Designing a minibinder against an acyl-CoA thioesterase

The starting design is a helical, 68-residue minibinder that rests its first and third helices and its tail against an acyl-CoA thioesterase from Parvularculaceae. Every structure and binding outcome here is computed rather than measured.

Target sequence: MNDDIKNRHDFWRGPVQHAIELTAEEKHIDMFGHVNNAWYIAWAMECAWAHSDALGLDFAAYERIGVGCVVRHHDYTYYASAVAGDRVAIGTWIARNDGRMRMIRAIEMRRMNDGTLLVAGETEFVAVSIATGKPARMPAEYARLYAPPEELTS

Starting binder: SKREEFARAVLRLGRKFKKNLGKELAEQLEKLIEELAKALEEGDLERAYEYAKRIMKFLWFNGGFEDQ

On binder helix 1, F6 and L13 cover target I130, and R3 forms a salt bridge with target E63. Binder helix 3 runs past target F59 and sets W60 among target M45, A48, W49, Y62 and F125. In the binder's tail, F65 lies across the target's strands and D67 pairs with target R72. Mutations always refer to the binder, and each variant is built on the working design, the best so far.

Q: Is Y49L with K53E predicted to help or hurt binding?

A: It helps, and both mutations enter the working design. In helix 3, binder L49 gives up tyrosine's hydrogen bond to target E63 and only grazes target F59, while binder E53 touches F59 as lysine did. Binder W60 gains target S52 but loses a hydrogen bond to target C69. These contacts do not readily explain the gain.

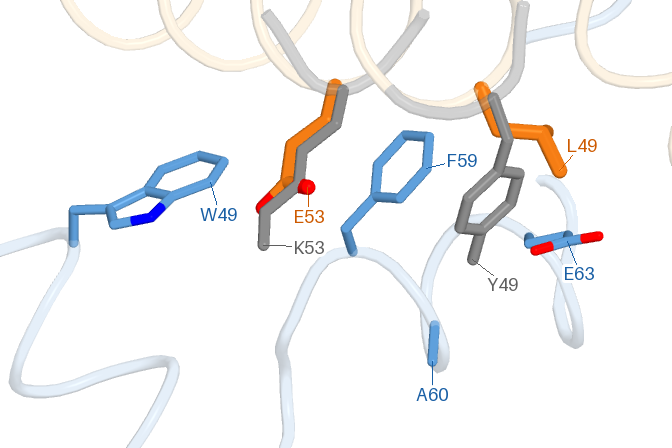
Y49L and K53E near target W49, F59 and E63, with old side chains gray, new ones orange and target residues blue. Dashes in these pictures mark polar contacts in a single prediction; the description keeps to bonds found in a majority of the models.

Q: Does R3G with K57I raise, lower or preserve predicted binding?

A: It lowers it sharply. Binder R3 loses its salt bridge to target E63, and binder K57 loses its own to target E46, although isoleucine still meets target W49. Leaving these acids unpaired is a plausible cost.

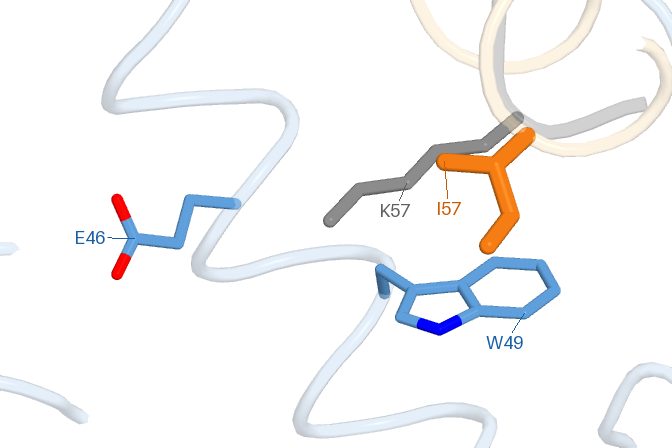
K57I beside target E46 and W49.

Q: How does M56A with L59Y change modelled affinity?

A: It probably lowers it a great deal. In helix 3, binder A56 keeps target F59 but cannot reach target I130, and binder Y59 loses leucine's hold on target V70. Binder F17 also leaves V70, suggesting poorer coverage of this hydrophobic surface.

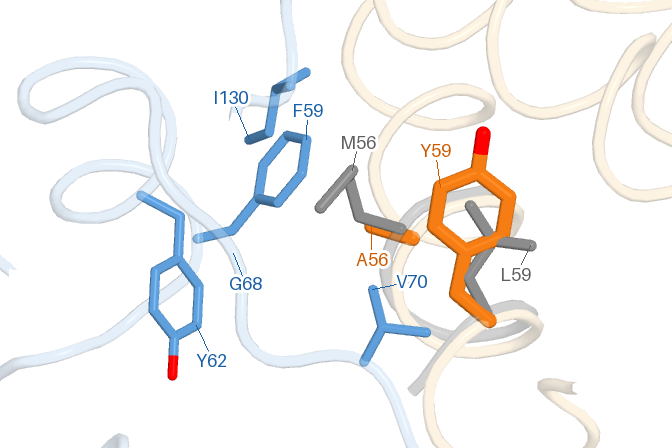
M56A and L59Y with target F59, V70 and I130.

Q: How does L49V with F65A stack up against the working design on predicted binding?

A: Behind it. Binder V49 improves contact with target F59, but alanine cannot replace the binder's F65 ring against target R72, V126, V128 and P135. The salt bridge from binder D67 to R72 also goes, so a loosened tail is the likelier cause.

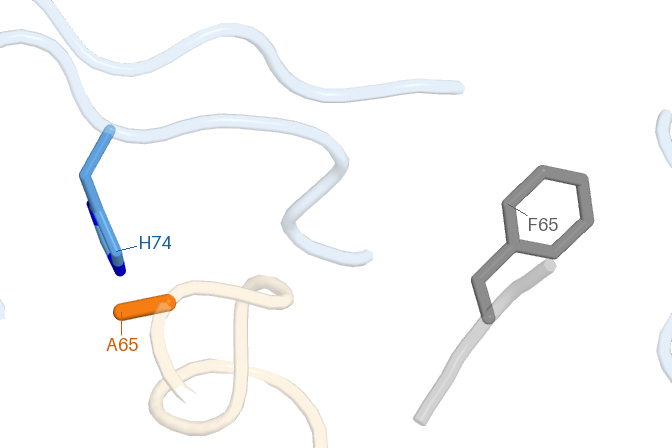
F65A near target H74, with the old binder laid onto the new pose.

Q: If I introduce R12K, L13N and A52D, does predicted binding go down?

A: Yes, steeply, and no reliable pose emerges. Binder L13 covered target I130, while binder R12 and A52 brushed target A131 and F59, respectively. Polar asparagine and charged aspartate may suit those greasy neighbours poorly.

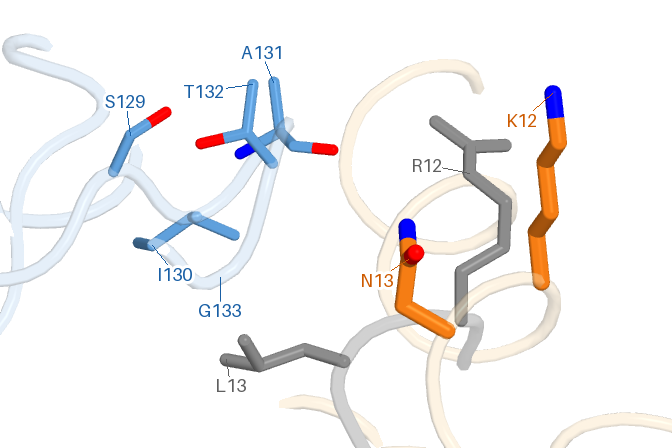
L13N and R12K near target I130 and A131, with the variant laid onto the earlier pose.

Q: True or false: E53W with G63W is predicted to bind less tightly than the working design.

A: True, by a wide margin, and its placement is uncertain. Binder E53 lay against target F59, and G63, in the binder's tail, skimmed target V70 and V71. There may be no room for tryptophan at one or both sites.

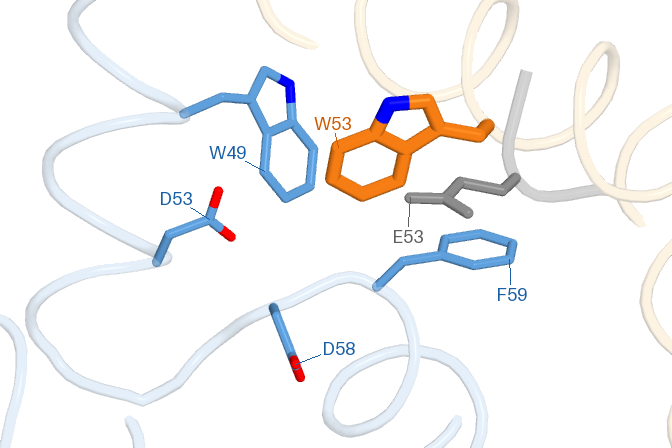
E53W with target W49, D53 and F59.

Q: Is W60F expected to help or hurt binding?

A: It helps greatly and joins the working design. Binder F60 retains target A48, W49, C69 and F125, releases target M45, S52 and Y62, and neighbouring binder F61 now reaches target W49. The smaller ring may fit this hydrophobic pocket more comfortably, despite touching less of it.

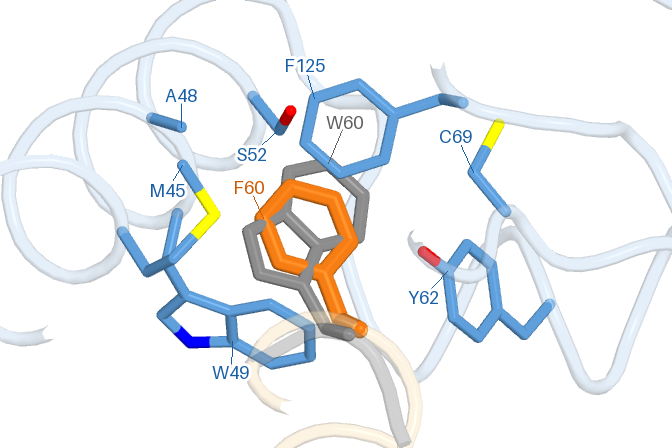
W60F among target M45, A48, W49, Y62, C69 and F125.

Q: Do L49Y, F61E and N62H together raise, lower or preserve computed binding?

A: They raise it, and all three are kept. Binder Y49 regains its contact with target F59 and its hydrogen bond to target E63. Binder E61 stays on target M45, trades target E46 and W49 for A42, and adds a backbone hydrogen bond to target H74. Binder H62 now grazes target V71. The added hydrogen bonds may help, but no single mutation can be credited.

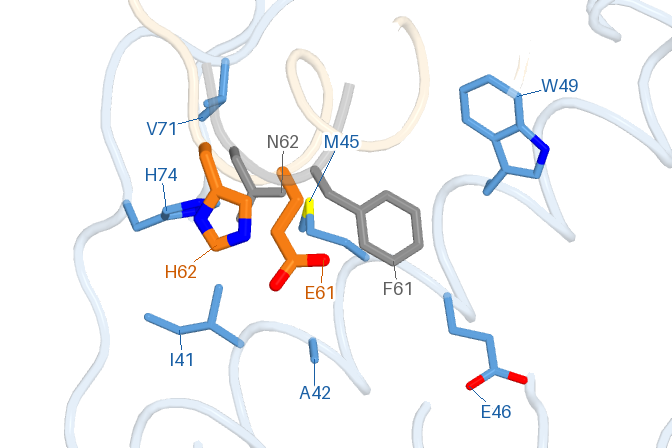
F61E and N62H with target A42, M45, V71 and H74.

Q: How do L59Y, F60I and F65Q change predicted affinity?

A: They probably lower it greatly, and the binder shifts. Binder Y59 keeps target V70 but loses leucine's backbone hydrogen bond to target V71. Binder I60 bonds to V71 instead, leaving target M45, A48, C69 and F125, while binder Q65 only skims the strands. Removing both aromatic rings may unseat the binder.

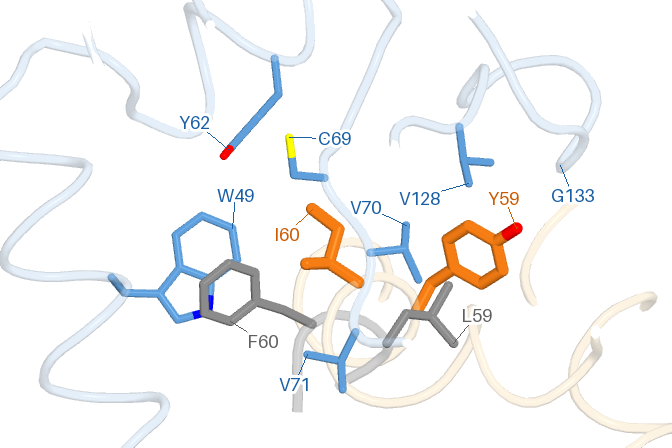
F60I and L59Y with target W49, Y62, V70 and V71.

Q: Where does K16R with E53N stand against the working design on modelled binding?

A: Far behind it. In helix 1, binder R16 keeps the hydrogen bond to the backbone of target T132 but leaves target G133. Binder N53 keeps target F59 but loses target W49. Binder R3 loses its salt bridge and F6 some aromatic contacts, so helix 1 may sit less well.

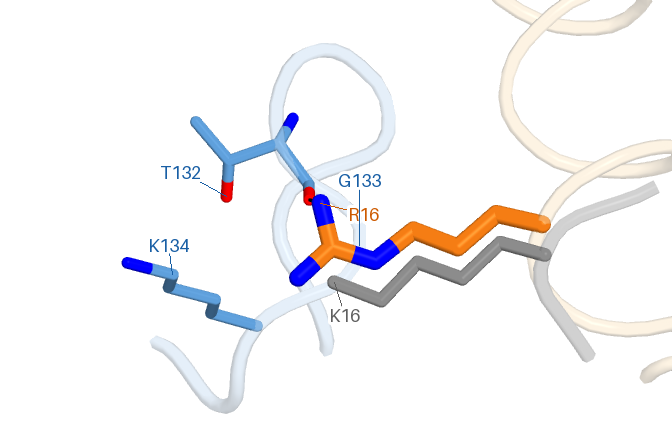
K16R beside target T132, G133 and K134.

Q: If I introduce A9K, F60H and F65L, is binding expected to drop?

A: Yes, heavily, with no dependable pose. Binder A9 sat close to target I130 and A131, where lysine may crowd. Histidine brings polarity to the pocket binder F60 filled, and leucine lacks the broad face binder F65 laid on the strands. Any of these could be responsible.

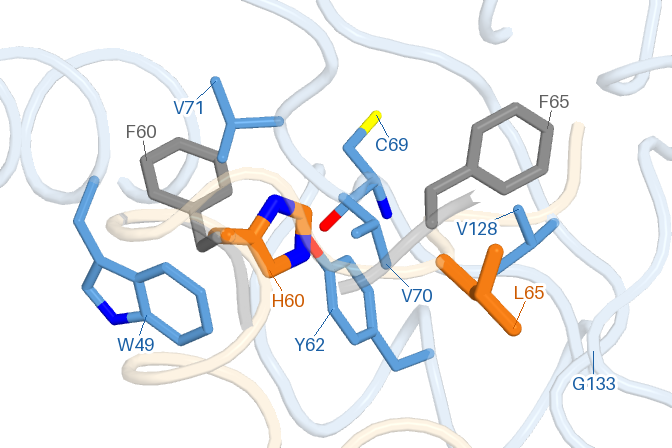
F60H and F65L near target W49, C69 and V128, with the variant laid onto the earlier pose.

Q: True or false: the E53R, M56A and D67N variant has weaker predicted binding than the working design.

A: True. Binder R53 loses target W49, and neutral binder N67 loses the salt bridge to target R72. Binder A56 still touches target F59 and Y62. Binder L59 also leaves the strand, and binder E61 comes near target E46, where like charges may repel.

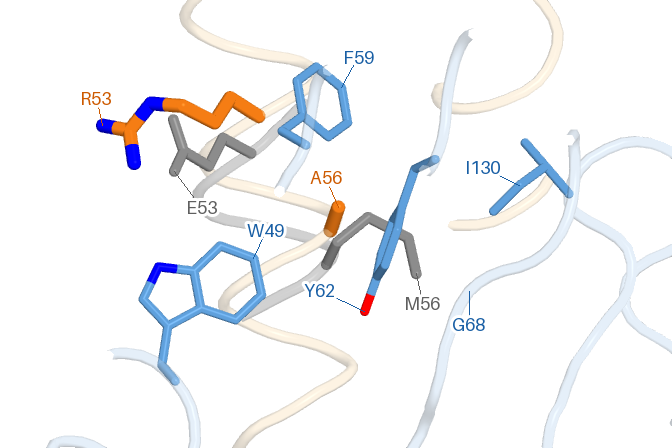
M56A and E53R with target W49, F59 and Y62.

Q: Is K57W predicted to help or hurt binding?

A: It hurts badly, and the model cannot settle on a pose. Binder K57 lay along target W49. A rigid, bulky ring probably cannot follow the path of that slender, flexible side chain.

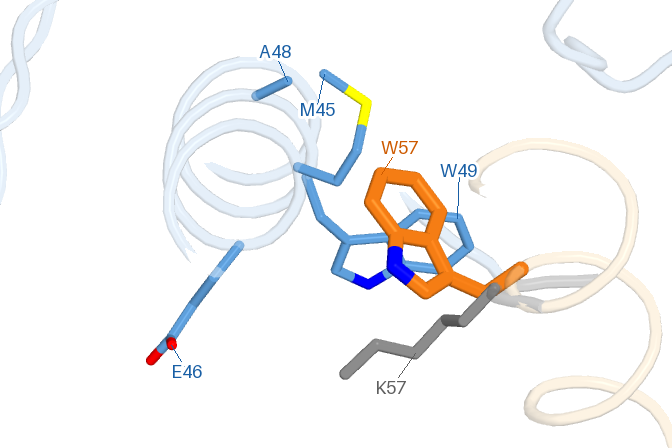
K57W near target E46 and W49, with the variant laid onto the earlier pose.

Q: Do M56L, G63D and F65V raise, lower or preserve modelled binding?

A: They lower it severely, leaving the pose in doubt. Binder M56 met target F59 and Y62, while binder G63 and F65 lay over the strands around target V70. Aspartate may crowd glycine's spot, and valine offers far less surface than phenylalanine.

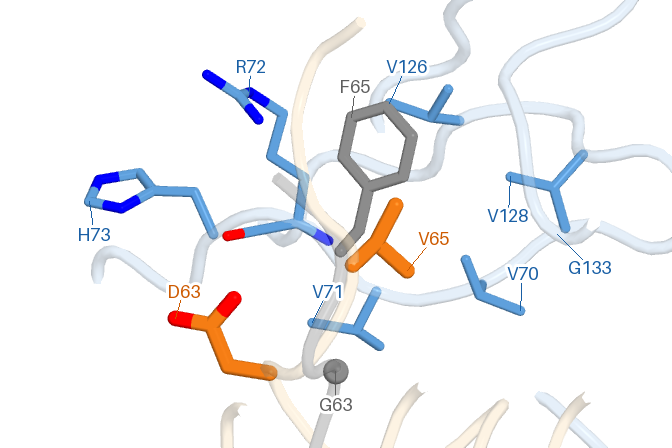
F65V and G63D with target V70, V71, R72 and V128.

Q: How do R3H, E53L and H62V change computed affinity?

A: They probably lower it substantially. Binder H3 hydrogen-bonds to target E63 in place of the salt bridge, binder L53 loses target W49, and binder V62 loses histidine's light touch on target V71. Binder F6 and Y49 both leave target F59, which may add to the cost.

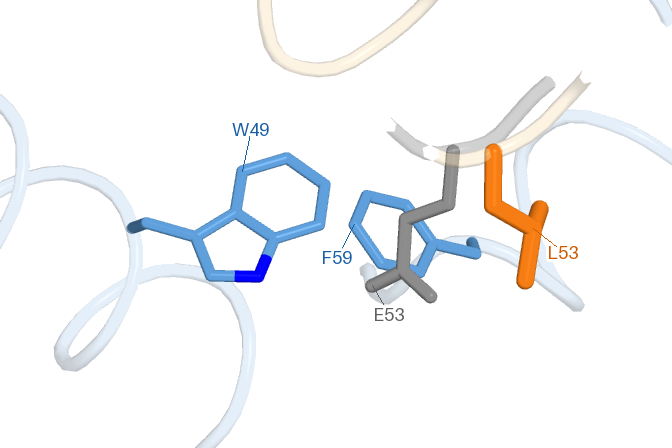
E53L beside target W49 and F59.

Q: How does the F17I, Y49Q and M56A variant compare with the working design on predicted binding?

A: It is far behind. Binder I17 loses target V70 and G133, binder Q49 leaves target F59 and no longer hydrogen-bonds to target E63, and binder A56 loses target Y62. The smaller side chains seem to thin the interface along both helices.

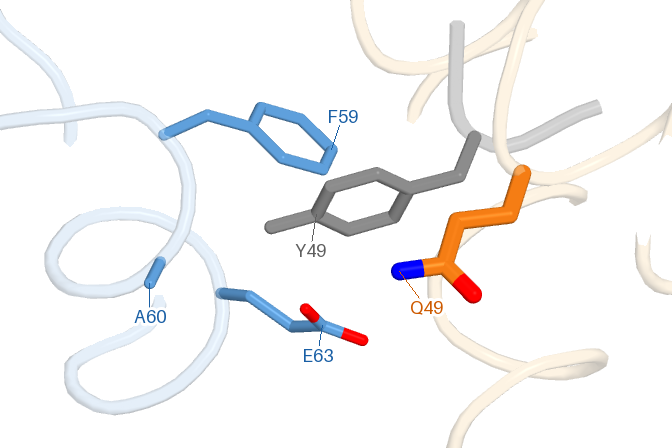
Y49Q with target F59, A60 and E63.

Q: If I introduce F17Y, does modelled binding go down?

A: No, it holds about steady, and the working design keeps F17. Binder Y17 preserves the ring's contacts with target V70 and G133 and adds a hydrogen bond to the G133 backbone. That bond may only repay the cost of taking the hydroxyl out of water.

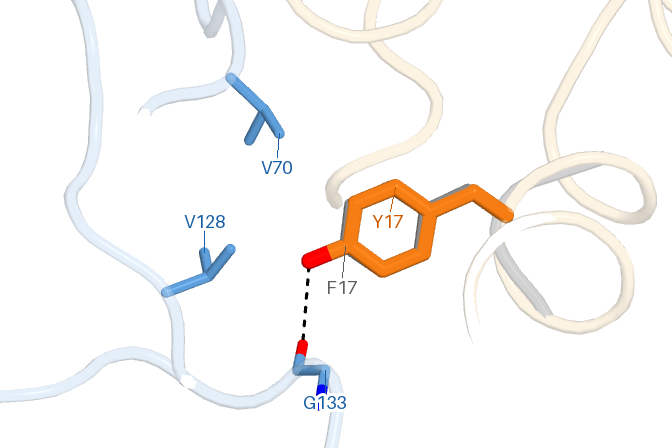
F17Y with target V70, V128 and G133.

Q: True or false: the F17M, E53K and E61F variant is expected to bind less tightly than the working design.

A: True, much less tightly. Binder M17 trades target G133 for V128, and binder K53 loses target W49. Binder F61 returns to target E46 and W49 but gives up target A42 and the bond to H74. Binder L59 also leaves the strand. Both restored residues served in earlier working designs, so context may matter.

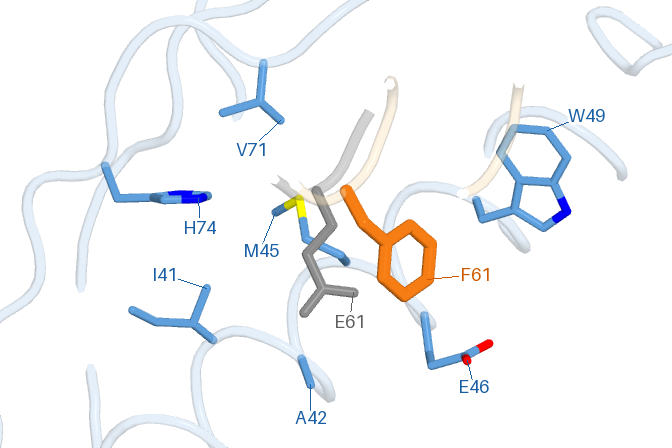
E61F with target A42, M45, E46, W49 and H74.

Q: Are R3K, E53I and L59K together predicted to help or hurt binding?

A: They hurt greatly, and no trustworthy pose is found. Binder R3 paired with target E63, binder E53 touched target W49 and F59, and binder L59 lay on target V70. Lysine keeps the charge at position 3 but at 59 puts one against a hydrophobic surface, a plausible problem.

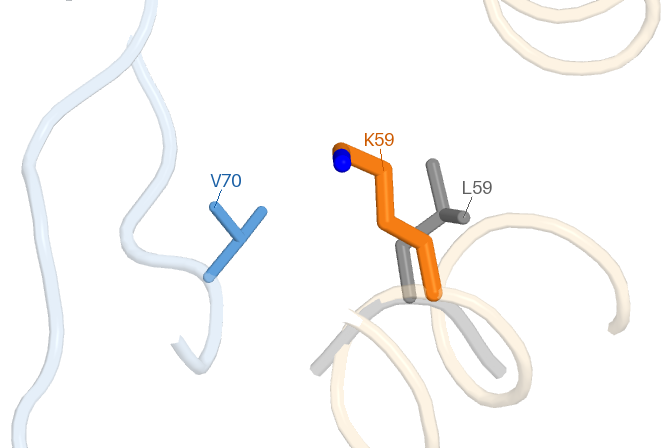
L59K beside target V70.

The best design overall carries K53E, W60F, F61E and N62H, with binder position 49 back at tyrosine. It has a confidently modelled interface and is predicted to bind far better than the start.

Final binder: SKREEFARAVLRLGRKFKKNLGKELAEQLEKLIEELAKALEEGDLERAYEYAERIMKFLFEHGGFEDQ

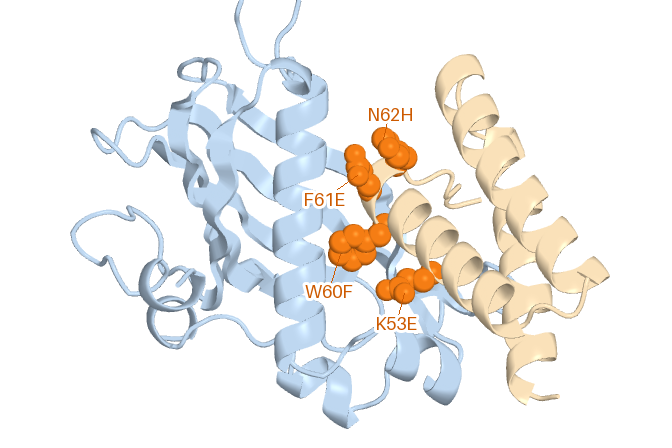
The final complex, with the target pale blue, the binder pale orange and side chains that differ from the start as orange spheres.

The predictions favor a hydrophobic core with polar contacts around it. The clearest preference is phenylalanine over tryptophan at binder position 60, in the pocket lined by target A48, W49, C69 and F125. Binder 57 appears to need a slender side chain such as lysine beside target W49, and binder 17 accepts phenylalanine or tyrosine against target V70 and G133.

The remaining preferences are less certain, since they rest on combined mutations or unchanged contacts. The models favor binder F65 and L59 on the target's strands, and binder F6, L13 and M56 over the patch formed by target F59, Y62 and I130. Around these sit binder R3 and Y49 at target E63, K16 at target T132, E53 at target W49 and F59, E61 near target H74, and D67 at target R72. They disfavor tryptophan at binder 57, shrinking 56 or 65, replacing glycine 63, removing the salt bridges from 3 and 67, and putting polar side chains at 13 or 60.